Reading mutations in a nanobody against a DUF4428 domain-containing protein

The target, a DUF4428 domain-containing protein or one domain of it: MIDLYPTKCNLCGGAVVYISNSKIYGREYGSGKCYYCTSCGAYVGTHKPRPKEALGILGNAEMREMKMECHELFDQQWKNEKTQAKRRITRKKAYADLAVKLNIPVEECHFGYFDMDMLNKAYGILKGGVCFE

The starting nanobody: QVQLQESGGGLVQAGGSLRLSCTTSGFTSNNPRLSWFRQAPGEEREFVGAINVIIERTDYADSVKGRFTISRDNAKNTFYLQMNSLKTEDTAVYYCARYANIRGGKVELVWGQGTQVTVSS

The predicted pose of the binder on its target:
Amino acid sequence: MIDLYPTKCNLCGGAVVYISNSKIYGREYGSGKCYYCTSCGAYVGTHKPRPKEALGILGNAEMREMKMECHELFDQQWKNEKTQAKRRITRKKAYADLAVKLNIPVEECHFGYFDMDMLNKAYGILKGGVCFE
Amino acid sequence: QVQLQESGGGLVQAGGSLRLSCTTSGFTSNNPRLSWFRQAPGEEREFVGAINVIIERTDYADSVKGRFTISRDNAKNTFYLQMNSLKTEDTAVYYCARYANIRGGKVELVWGQGTQVTVSS
């Protein structure tokens, strides 16, 4: 379970503040808010309908890039299904399969919750696990 | 590679002023915090002050408030510690420190080599 309202950075232990994400991007995106570590600069966005709830753990640039790469590989398993219903079913199965391979409960299988060690493990599974049949 | 280099230390009379510089390289654009610490002989390093340009905040130890000011140049590669109304108890090696990203999604506090400040009576 992640902390939805972090006050301490998971990377360095520094103090975390709830600020406008325009401080990072130059303009607001999504919820307009983020949790930001005042010591190392790690940050995480928040849910648009619930802007005080974190999307995951704070991350640095390497973690955000790996999350993006994992999402791209993961989405290839389901995004090309012909109907929205089939895409939803295939996506749910893809998460269940990944959770088994990572040896975690499916409800914890969310790239936003992963530290770099878990992201690297997920990446390796996704890169090598593509089935063509 | 990340690097920090302090300069500007020296000998100064009590009541005088001195400006230290910390030149930084290899740090990411979204990590704006730089901290100053000092260490007198036989003592542990103590926090002096810090600047975070993202949240526009400076913090200072009580012992230096009102006398020391931290600032950053327009190029954003150099930070300054302006030390005014210096006292003999300000004698120490002064260090700048900043978090760097390292492999594996980790961060590490990186230190400069330090610059000696000696305040004579």

The site spans the target's strand residues I19 and Y36, its loop residues L11, C12, T38 to C40 and N60, and its helix residues K23 and E62. The nanobody meets it with all three binding loops: CDR1 at S39 and C40, CDR2 around I19, K23, Y36 and T38, and CDR3 from L11 and C12 across to N60 and E62.

Numbering runs sequentially along each chain and follows no antibody scheme. All structures and effects on binding described here are computed predictions, not laboratory measurements. Each mutant is made from the parent, the best design so far.

Q: In CDR2, I55 rests against target I19, Y36 and T38, while in CDR3 the backbone of G105 hydrogen bonds to target E62. What does I55L/G105E do?

A: It is predicted to bind far worse, and the model finds no reliable placement for it. Leucine may fit the patch differently, or the new glutamate may repel target E62, but the pair cannot separate these causes.

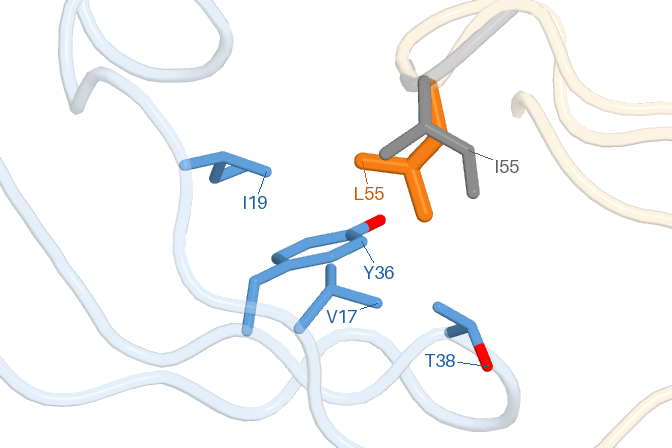
I55L overlaid on the parent's pose, with the old side chain gray, the new one orange, and target V17, I19, Y36 and T38 blue. Each close-up shows one of several predicted models, with close polar atoms joined by dashes; only those that persist from model to model count as bonds in the text.

Q: E56 in CDR2 only grazes target K23. How does E56Q, which removes the charge but keeps the shape, fare?

A: It scores far below the parent, with no convincing complex. Attraction to the positive lysine may matter more than so light a contact suggests.

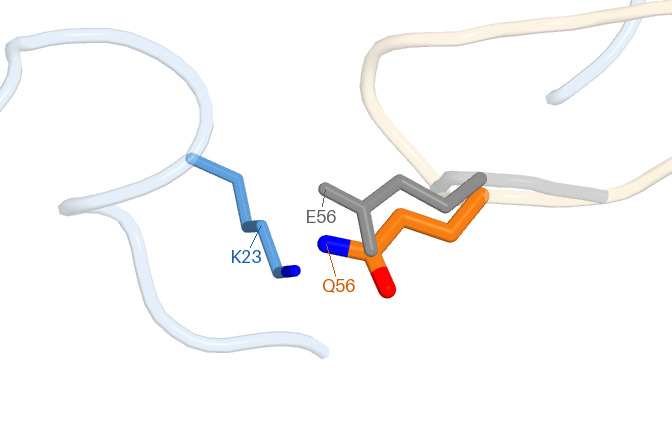
E56Q overlaid on the parent's pose, with target K23.

Q: G105 in CDR3 bonds to target E62 through its backbone. What happens with G105F?

A: The mutation is predicted to impair binding severely, and no dependable pose emerges. Glycine allows tight turns and close approach, and a bulky ring may prevent either.

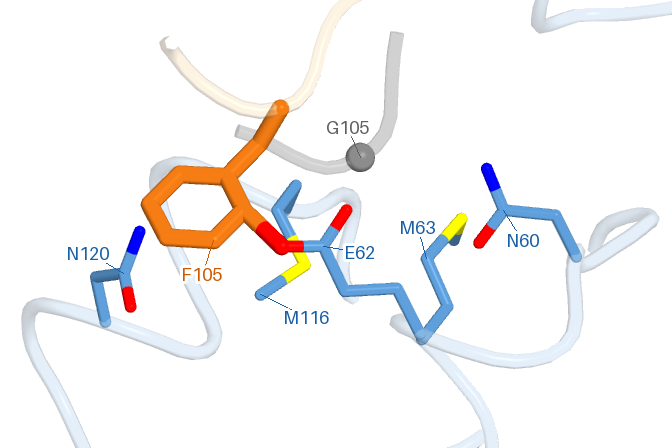
G105F with target N60, E62, M63, M116 and N120.

Q: R33 in CDR1 lies against target S39, and K106 in CDR3 brushes target N60. What is the effect of R33H/K106P?

A: By the model, this mutant is much less likely to bind, and its position is uncertain. Histidine has less reach than arginine, and proline restricts the backbone and removes its amide hydrogen, so either could be responsible.

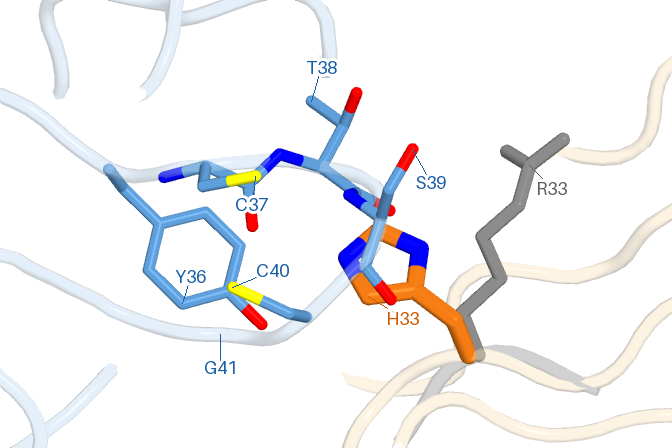
R33H overlaid on the parent's pose, with target Y36 through G41.

Q: E56D shortens the CDR2 side chain that grazes target K23 while keeping its charge. How does it compare?

A: Predicted binding is about the same, and the parent stays. D56 still just reaches K23, though binder I55 loses its packing against target Y36. Set beside E56Q, this suggests that charge matters more than length here.

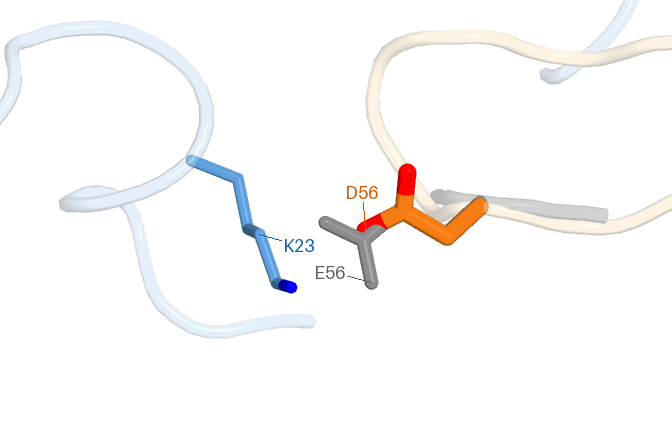
E56D with target K23.

Q: I102 in CDR3 makes only marginal contact with target E62. What comes of I102L, a swap between isomers?

A: It is expected to hurt badly, and the model cannot settle on a complex. The contacts do not explain this. Perhaps isoleucine's branch near the backbone helps shape the loop.

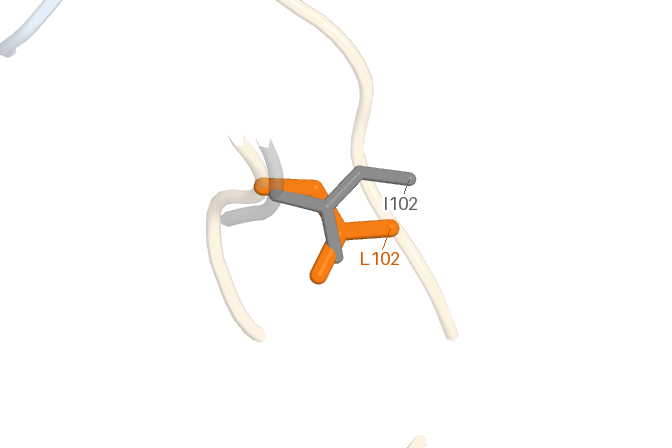
I102L, with no target residue close enough to draw.

Q: In CDR1, N30 lightly touches target Y36, G41, Y43 and R64, and P32 skims target Y36. What does N30E/P32G do?

A: It is predicted to improve binding greatly and becomes the parent. E30 forms a salt bridge with R64, packs against Y43 and makes a backbone hydrogen bond to Y36, while G32 still only skims Y36. The longer, acidic side chain plausibly suits the arginine, and glycine may free the loop to position it, but neither mutation is tested alone.

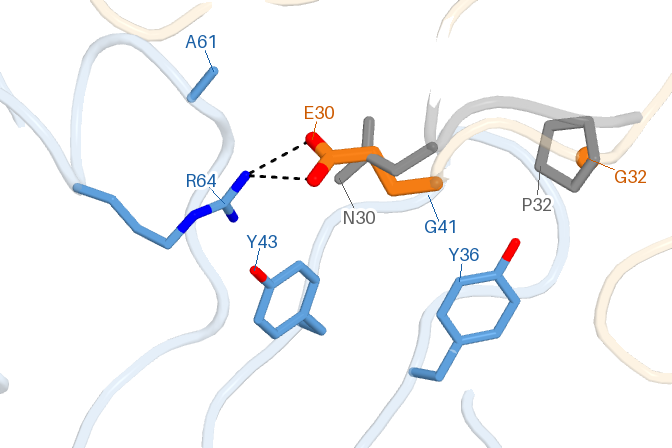
N30E/P32G with target Y36, G41, Y43, A61 and R64.

Q: T28 in CDR1 has no consistent contact with the target. How does T28S, which removes a methyl group, fare?

A: It scores above the parent and is carried forward with N30E/P32G. S28 makes no consistent contact either, but binder E30 now also packs against target G41. The effect is probably indirect, through a small adjustment of CDR1.

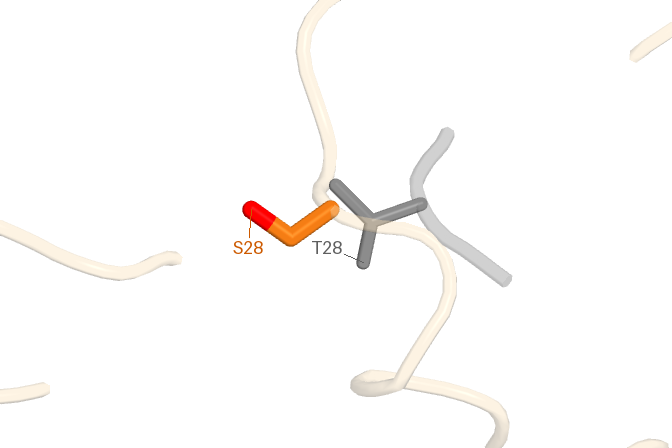
T28S, with no target residue close enough to draw.

Q: R33 in CDR1 leans on target S39, and N101 in CDR3 on target N60. What happens with R33T/N101L?

A: The mutant is predicted to bind far worse and has no trustworthy pose. Threonine may be too short to reach S39, or leucine may suit the polar N60 poorly. As with R33H, a second mutation obscures the role of position 33.

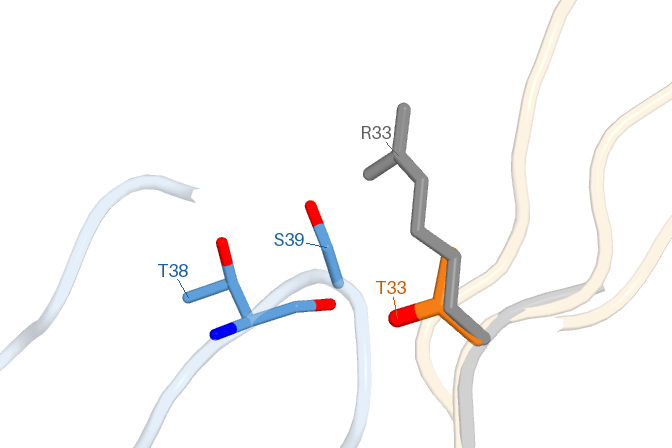
R33T overlaid on the parent's pose, with target T38 and S39.

Q: Y99 in CDR3 sits against target C12, S39 and C40. What does Y99L do?

A: It scores far below the parent. The nanobody adopts a different pose, with L99 against target M66 and E69. A smaller hydrophobic side chain apparently cannot replace the broad tyrosine ring on the original patch.

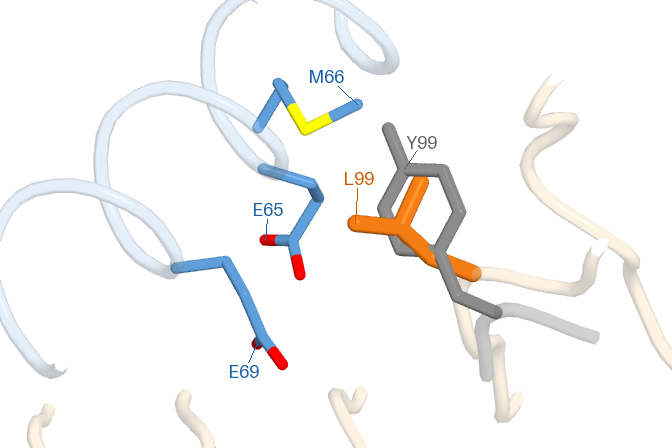
Y99L with target E65, M66 and E69, the parent overlaid on the mutant's pose.

Q: Y99Q puts a polar amide where tyrosine meets target C12, S39 and C40. How does that compare with the parent?

A: Binding is much less likely, by the model, and no clear placement results. Since neither leucine nor glutamine substitutes, the patch may need tyrosine's flat ring, its hydroxyl or both.

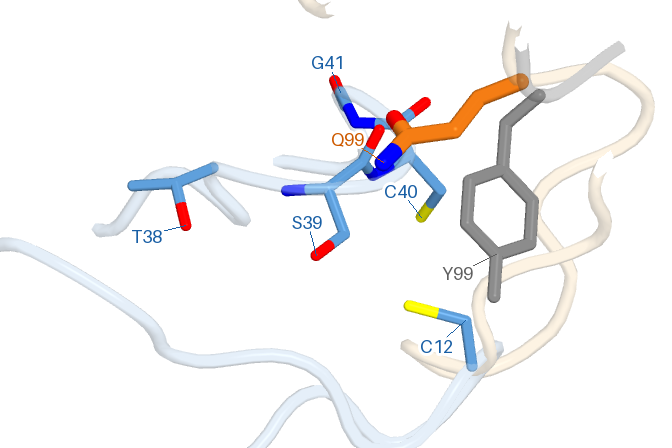
Y99Q overlaid on the parent's pose, with target C12 and T38 through G41.

Q: In the current parent, E30 in CDR1 contacts target Y36, G41 and Y43 and pairs with target R64, while E56 in CDR2 now forms a salt bridge with target K23. What is the effect of E30G/E56D?

A: The pair is predicted to impair binding heavily. The pose shifts, G30 merely brushes target E65, and D56 has no lasting contact, so both salt bridges are gone. E56D alone is neutral in the starting design, which points toward E30G, but length at position 56 could matter more in this parent.

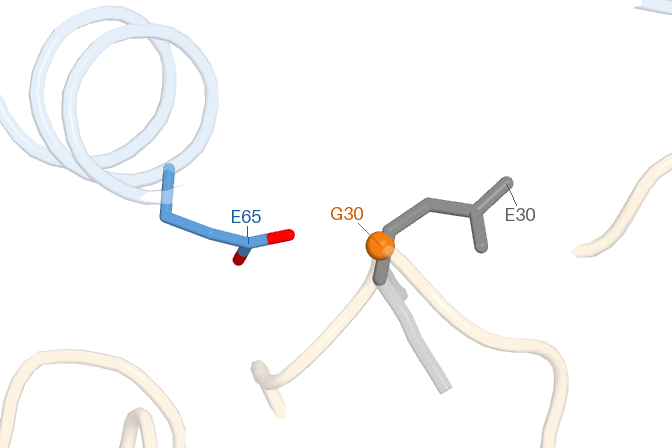
E30G with target E65, the parent overlaid on the mutant's pose.

Q: I54 in CDR2 packs against target K23 and Y36, and E30 in CDR1 engages target Y36, G41, Y43 and R64. What comes of making both aromatic with E30F/I54Y?

A: This is expected to hurt greatly, and the model gives no reliable complex. Phenylalanine cannot form the salt bridge with R64, and tyrosine may crowd the space beside Y36. Either could account for the loss.

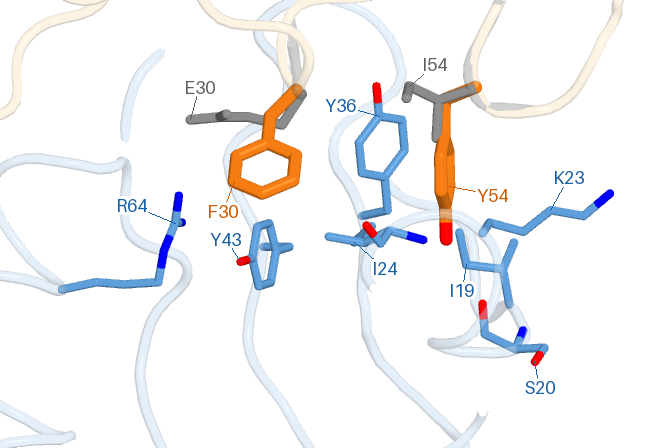
E30F/I54Y overlaid on the parent's pose, with target I19, S20, K23, I24, Y36, Y43 and R64.

Q: N31 in CDR1 now only skims target C40 and G41, and I102 in CDR3 skims target N60 and E62. How does N31T/I102L fare?

A: It is predicted to bind much worse, with its placement unresolved. I102L alone has a similar effect on the starting design and may be sufficient here, so little can be concluded about N31T.

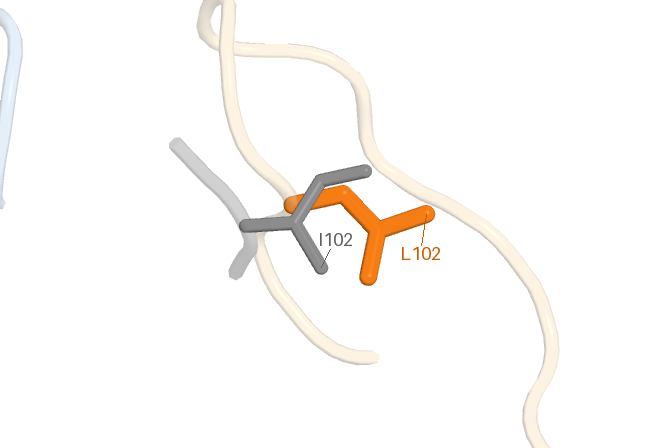
I102L overlaid on the parent's pose, with no target residue close enough to draw.

Q: In CDR3, I102 lightly touches target N60 and E62, and the backbone of G104 hydrogen bonds to E62. What does I102T/G104D do?

A: It scores far below the parent. T102 still grazes E62, but D104 loses the hydrogen bond and only brushes target M116. Aspartate may be repelled by E62 or may distort the turn, and threonine could also contribute.

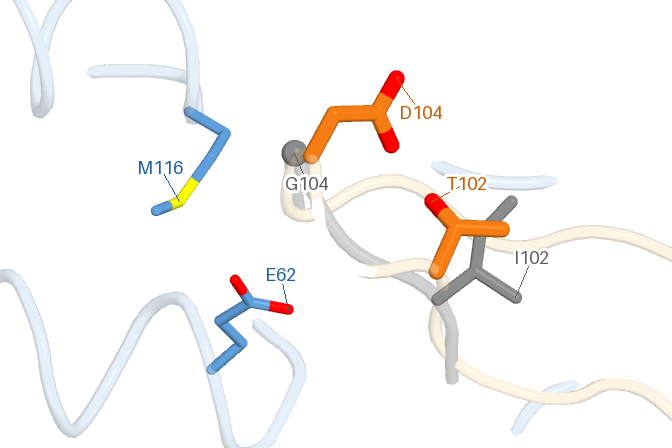
I102T/G104D with target E62 and M116.

Q: N31 in CDR1 sits at the edge of target C40 and G41, and G105 in CDR3 bonds through its backbone to target E62. What happens with N31A/G105D?

A: The model finds this mutant far less likely to bind and cannot place it with confidence. N31A is not isolated, but glutamate, phenylalanine and aspartate at position 105 all accompany large predicted losses, which fits a need for glycine better than charge repulsion alone.

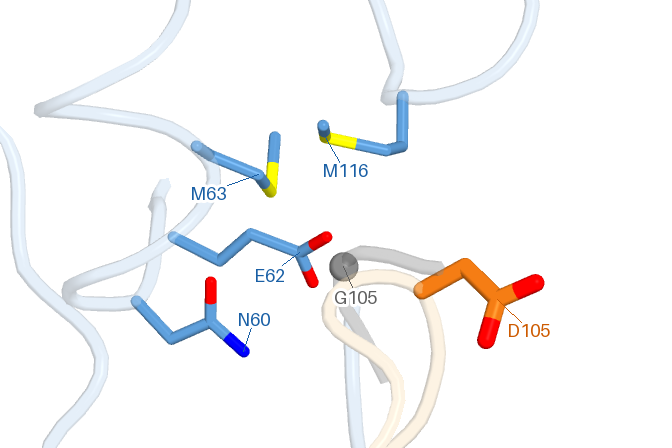
G105D overlaid on the parent's pose, with target N60, E62, M63 and M116.

Q: G104 in CDR3 also offers its backbone to target E62. What is the effect of G104Y alone?

A: It is predicted to impair binding sharply. The nanobody docks differently, and Y104 makes only faint contact with target Y29. As with aspartate here, the likely problem is a side chain where the backbone must approach E62 closely.

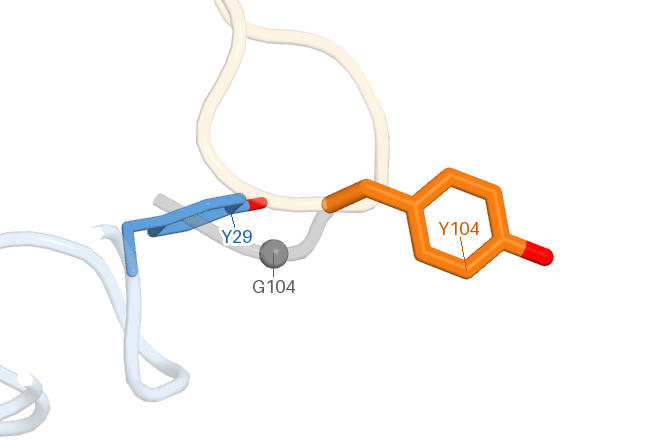
G104Y with target Y29, the parent overlaid on the mutant's pose.

The best design overall carries T28S/N30E/P32G, all in CDR1. It is predicted to bind far better than the starting nanobody, and the model is confident of its interface.

Its sequence: QVQLQESGGGLVQAGGSLRLSCTTSGFSSENGRLSWFRQAPGEEREFVGAINVIIERTDYADSVKGRFTISRDNAKNTFYLQMNSLKTEDTAVYYCARYANIRGGKVELVWGQGTQVTVSS

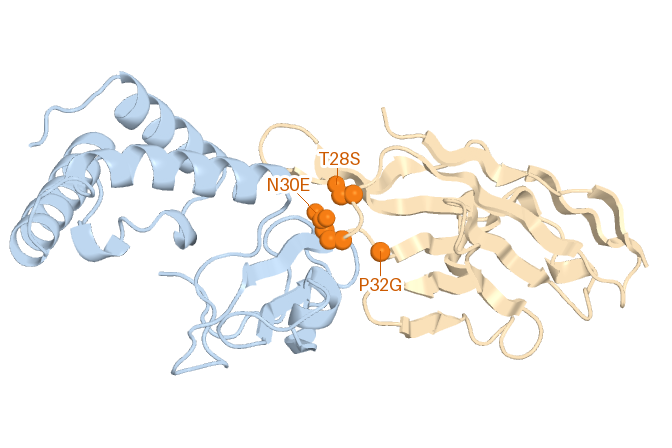
The whole final complex, with the target pale blue, the nanobody pale orange, and the mutations T28S/N30E/P32G as orange spheres.

Against this target, the predictions favor acidic binder residues facing its basic ones. E30 pairs with target R64 while contacting target Y36, G41 and Y43, and it does so in a CDR1 that also has S28 and G32. E56 pairs with target K23. Aspartate at position 56 is tolerated in the starting design, whereas neutral glutamine is not.

The modelled packing comes from binder I54 and I55 around target I19, K23, Y36 and T38, and from binder Y99 and V107 around target L11, C12, S39 and C40. Of these, only Y99 is tested alone, and tyrosine is strongly favored over both replacements. Binder R33, N52 and N101 meet target S39, T38 and N60 respectively, and the backbone of binder K106 also bonds to N60.

Beside target E62, the predictions favor glycine at binder positions 104 and 105, where the backbone makes the hydrogen bonds. They argue against bulky or acidic side chains there, against losing the negative charges at positions 30 and 56, and against assuming that a lightly contacting residue such as binder I102 is free to change.